# Reshaping a minibinder's interface with a MarR family regulator

The target is a MarR family winged helix-turn-helix transcriptional regulator from Acetobacteraceae.

Target sequence: MEPAPTVSRPALMPDGTDAAFRAMVHDTLAFAARIEEVRRLFGELIDLSASSYTLLITVRHLQKQDGVSVSEAATHLHLSGSAVTIEANRLSKLGLVTRHPDPQDRRRVLLRVTPLAEARLRQLAPVQAQANDALFACLDAEGFRRFAGTMRGLVGCAEDALGILEHATRRKAG

Starting binder sequence: DDRERRRRNDRLAAAIEFLIDLADKARRRKRRGGDSDRSRRLKKVLRKLARLFARRARESGGERVRRQFRKLRKLAAQL

Structure prediction before any mutation:
Amino acid sequence: MEPAPTVSRPALMPDGTDAAFRAMVHDTLAFAARIEEVRRLFGELIDLSASSYTLLITVRHLQKQDGVSVSEAATHLHLSGSAVTIEANRLSKLGLVTRHPDPQDRRRVLLRVTPLAEARLRQLAPVQAQANDALFACLDAEGFRRFAGTMRGLVGCAEDALGILEHATRRKAG
Amino acid sequence: DDRERRRRNDRLAAAIEFLIDLADKARRRKRRGGDSDRSRRLKKVLRKLARLFARRARESGGERVRRQFRKLRKLAAQL
């Protein structure tokens, strides 16, 4: 008795089974775990927890000219505003992030990385490059473009799918 | 191309030098009775990164990079 396939689209069953699909899911989870492990290593190198490190790089990425609000960072990280506030306070005490009133709405607080944080990240950058180059060593330029595009699409699909599942579980609970 | 190879070697040398500095600072802290948990965590991180860099250090072919890599391994072992 053969187990039922875990996917039905023929495009995801190249040999008529779900074996390649299941292998792909396994590899995705394994790779994601290695990315997370590497991020924890980067945090350790600059004496930050994984959560503090993650917020620091997010602020640097999103701050643009004026900074990034706690709510914007929280949305990007899929965290609560209070969780982001805790890590932002920690980073502020370490001199790595500043908080400024938004000139356009003084009730909002904007986060920016400090020159000390920039210096720390600049020192880390050569190690980041070596580790990331190794992590993605199997990709050439075209492979990278295809991979990056596919992953962007999959993140979108995953958000849609989780919305559907979240709705279904609420109906059952209700 | 020789330019791209030199840039790769310079980047690798910079990465190893940063790790050497961290290892040396941690070793000095340990000798002064500093935070042993932090030194233990850094030792683990340096071991993982040394394994990652070992192949690249050999393939780089640069004598500078190989000397730096040997120094890093010695300092990490002392943690």

All structures and effects on binding described here are computed predictions, not measurements.

## The edge of helix 2 and the face of helix 1

The first design carries L42R in the binder's helix 2 and is a poorer predicted binder than the start. The leucine only grazes target L45, whereas the arginine forms a salt bridge with target D47. Meanwhile, binder R38 stops packing against D47 and binder F18 loses target L124, which may outweigh the new charge pair.

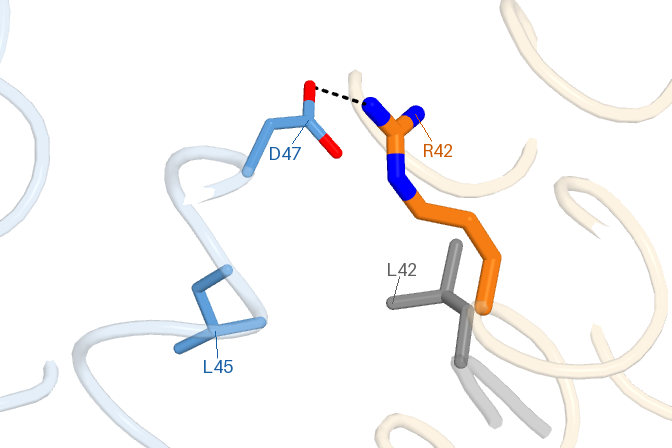
Binder substitution L42R is shown near target L45 and D47, with the old side chain gray, the new one orange and target residues blue. In every panel, a dashed line is a polar contact in that particular model; only those that persist from model to model count as bonds in the text.

F18Y+L19F, in helix 1, scores far below the starting design. Originally, binder F18 rests against target Q123, L124 and V127, and binder L19 against target L45 and V127. The variant cannot be placed reliably on the target. An added hydroxyl or a bulkier side chain may fit this largely nonpolar surface badly, but neither substitution is tested alone.

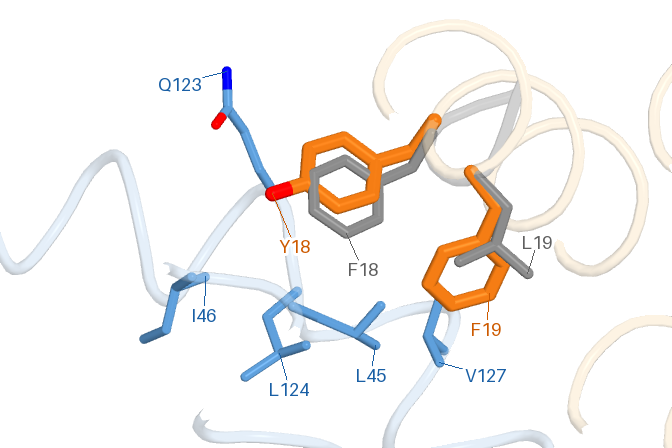
F18Y+L19F is laid onto the earlier design's pose, beside target L45, I46, Q123, L124 and V127.

## Helix 2 along the hydrophobic patch and target Q130

L49F, in helix 2, is predicted to strengthen binding. The leucine contacts target L45 and V127; phenylalanine keeps these and also reaches target L41 and F42. The larger ring probably fills this hydrophobic patch more completely, making up for packing lost by binder R38, R41 and R56. This becomes the best design so far.

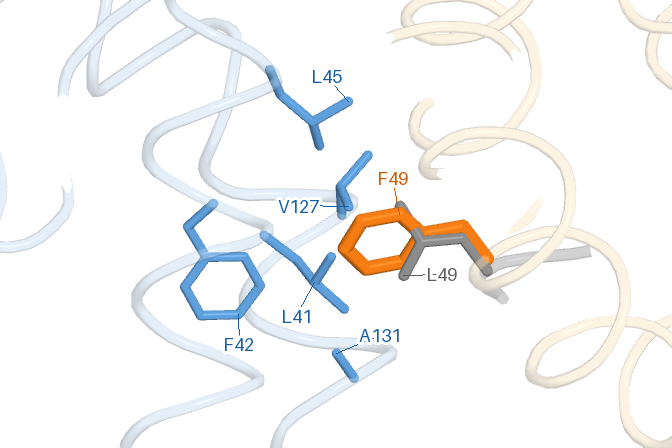
L49F is shown with target L41, F42, L45, V127 and A131.

Adding F53L, a turn further along the helix, gives a better predicted binder again. The phenylalanine touches target V127 and Q130, while leucine keeps only Q130. Binder L12 also loses target Q130, and binder L52 loses target A134. The contacts do not explain the gain, though a smaller neighbor might suit the new F49. Both L49F and F53L are carried forward.

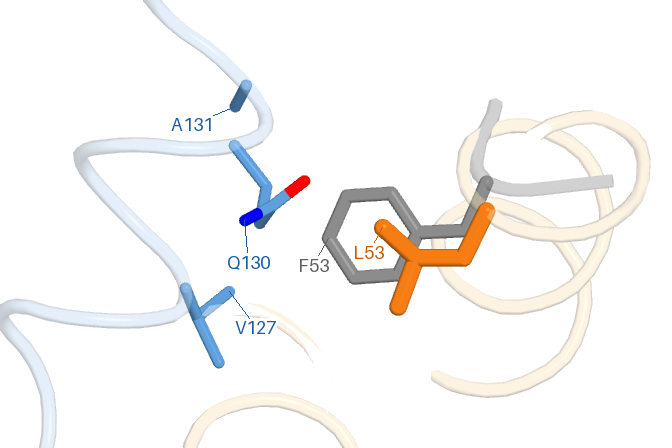
F53L is shown with target V127, Q130 and A131.

F49N+L53R is expected to reduce affinity sharply relative to the best design so far. Where binder F49 lay against target L41, F42, L45 and V127, and binder L53 against target Q130, no dependable binding arrangement remains. Polar and charged groups are costly to remove from water and probably make poor partners for this surface, although their separate effects are unknown.

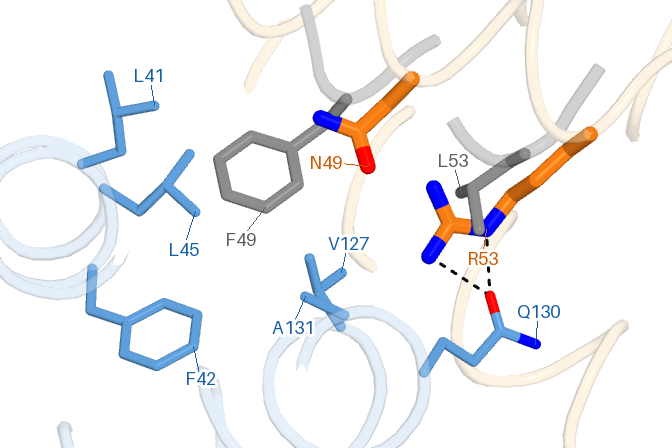
F49N+L53R appears with target L41, F42, L45, V127, Q130 and A131.

L52G+R56H, also in helix 2, is far inferior by the score. Glycine gives up the leucine's contact with target A131, and histidine merely brushes target Q130, where arginine hydrogen-bonded to both backbone and side chain. Glycine also tends to destabilize helices. Any of these effects could contribute, and the pair is dropped.

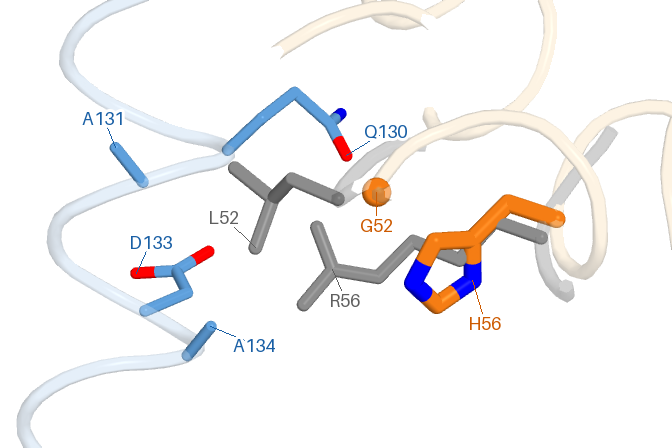
L52G+R56H appears with target Q130, A131, D133 and A134.

## The margins near target D47, P126 and Q123

With R38K in helix 2, predicted binding is essentially unchanged. Lysine preserves the salt bridge to target D47 but lacks the arginine's packing against it, suggesting that either positive side chain serves here. The best design so far keeps R38.

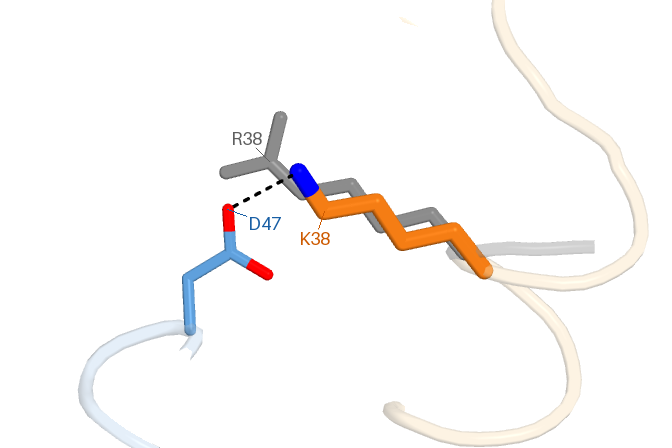
R38K is drawn beside target D47.

R11M+L22V, in helix 1, scores above the best design so far. Arginine 11 only skims target P126 and Q130, whereas methionine settles against P126, a suitable nonpolar partner. At binder position 22, the shorter valine largely withdraws from target L45. The methionine contact is a plausible source of the gain, but the substitutions arrive together, so neither can take the credit. Both are carried forward.

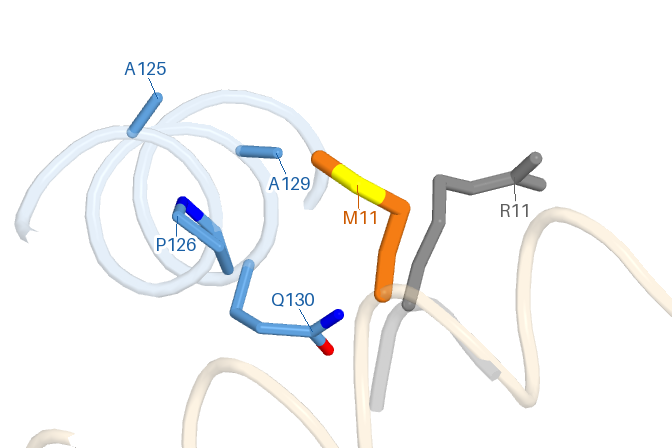
R11M is drawn beside target A125, P126, A129 and Q130.

L42K, back in helix 2, scores about level with this new best design and is not kept. The leucine, which by now packs against target L45, gives way to a lysine that hydrogen-bonds to the backbone of target E44 and forms a salt bridge with target D47. Binder R38 loses its packing on D47, so gains and losses may cancel. Arginine fared worse here, though in a different background.

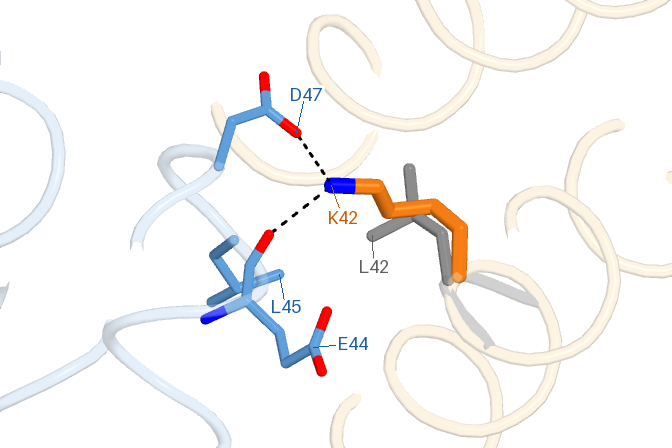
L42K is shown with target E44, L45 and D47.

D21Q, in helix 1, makes no appreciable difference to expected affinity. The aspartate has no lasting contact with the target, and glutamine hardly reaches target Q123, while binder F18 loses target L45. Position 21 seems too peripheral for this exchange to matter, and D21 stays.

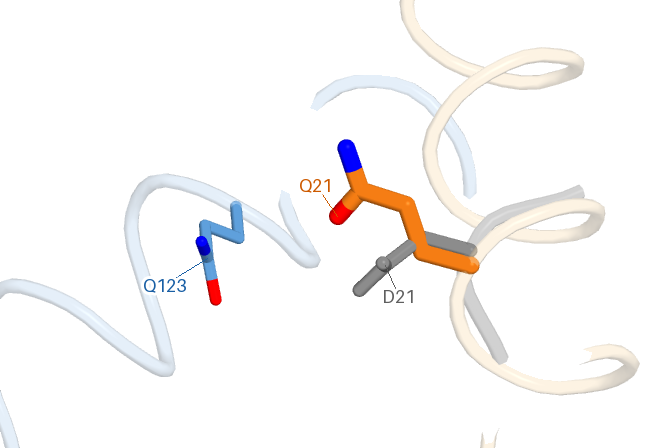
D21Q is shown beside target Q123.

## Around target L41, E44 and L45

V45L, in the binder's helix 2, is predicted to weaken binding. Valine and leucine both contact target L41, E44 and L45. Elsewhere, binder V22 gains packing against target L45, while binder K48 loses it against target L41. The longer side chain finds no new partners and may nudge an already snug interface out of place.

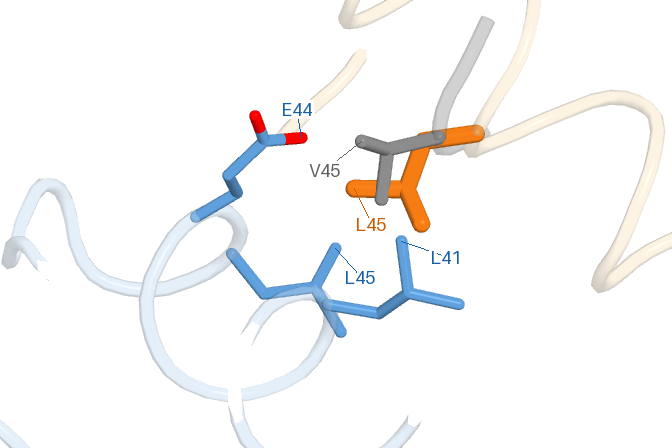
Binder V45L appears with target L41, E44 and L45.

D10N+L42K is neither superior nor inferior by the score. Binder position 10, in helix 1, makes no consistent target contact as either residue. Binder K42 again trades packing against target L45 for a hydrogen bond to the target's E44 backbone and a salt bridge with its D47, and binder R38 again loses packing. The match with L42K alone suggests that D10N has little effect. Neither is retained.

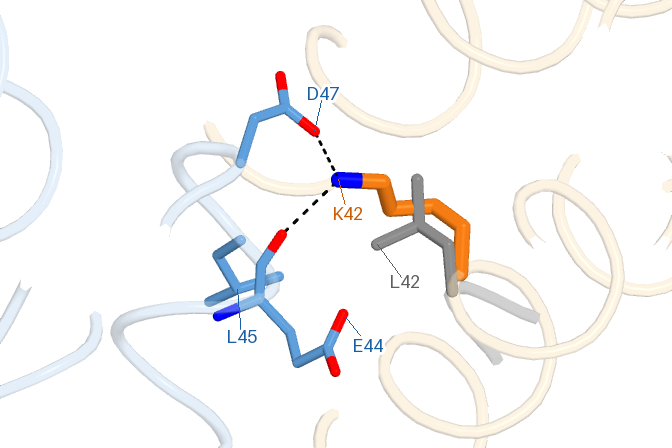
L42K appears with target E44, L45 and D47.

A15Y+V45W yields a much poorer predicted binder. In the best design so far, A15 of helix 1 sits against target P126 and V127, and V45 of helix 2 against target L41, E44 and L45. With large aromatic rings at both positions, the binder's placement becomes uncertain. Crowding is a likely cause, consistent with V45L, though the tyrosine's share cannot be separated out.

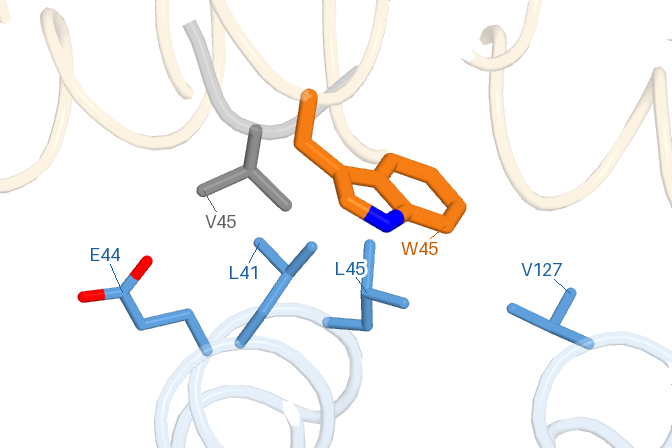
Binder V45W is drawn with target L41, E44, L45 and V127.

## Helix 1 beside target Q130

L12P scores below the best design so far. Leucine and proline both lie against target Q130, so the contacts offer no explanation. Proline lacks the backbone amide hydrogen that a helix uses for hydrogen bonding, and it may distort helix 1.

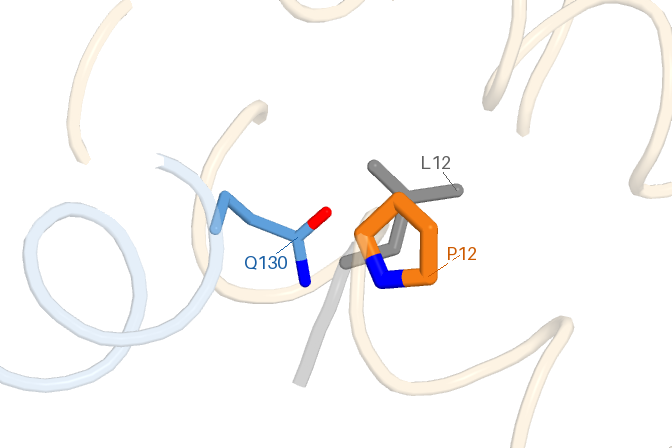
L12P is shown beside target Q130.

L12M is expected to leave affinity about where it is. Methionine maintains the leucine's contact with target Q130; binder R56 gains a salt bridge with target D133, and binder R38 loses packing against target D47. Unlike proline, methionine suits a helix, which may be why it is tolerated. L12 stays.

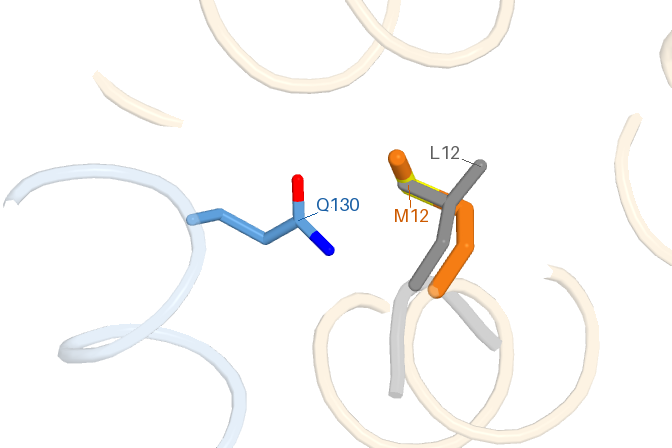
L12M is shown beside target Q130.

## The interface as a whole

The best design overall carries R11M+L22V+L49F+F53L. It is a far better predicted binder than the start, and its interface is modelled with confidence.

Final binder sequence: DDRERRRRNDMLAAAIEFLIDVADKARRRKRRGGDSDRSRRLKKVLRKFARLLARRARESGGERVRRQFRKLRKLAAQL

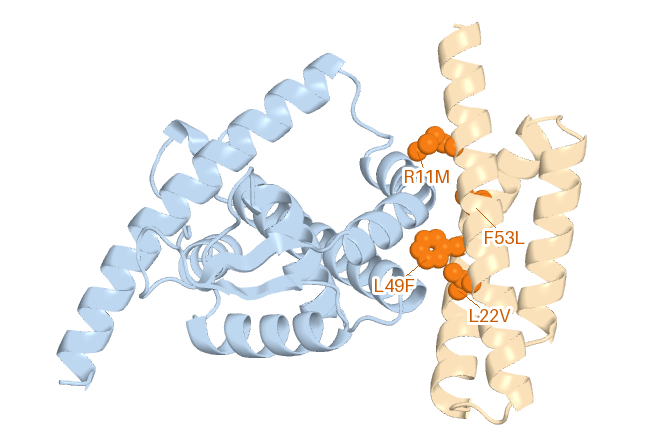
The whole final complex is shown with the target pale blue, the binder pale orange and side chains that differ from the start as orange spheres.

The predictions favor a binder that covers the target's hydrophobic L41, F42, L45 and V127 with nonpolar side chains of well-matched size. On the binder, that means phenylalanine over leucine at 49, but leucine over phenylalanine at neighboring 53, and compact valine at 45. Binder A15, F18 and L19 complete this face, while A14 and M11, the latter favored together with V22, meet target P126.

Around that center, the favored design keeps binder L52 against target A131 and binder R56 hydrogen-bonded to target Q130, with leucine or methionine acceptable at binder position 12. The binder's positive R38, R41 and K48 pair with target D47, E44 and E37, respectively. Lysine serves about as well at 38, but another positive charge at 42 brings no predicted benefit.

The predictions disfavor proline at binder position 12 and a larger side chain at 45. They also argue against changes tested only in pairs: bulky aromatics at 15 and 45, tyrosine and phenylalanine at 18 and 19, polar or charged residues at 49 and 53, and glycine and histidine at 52 and 56.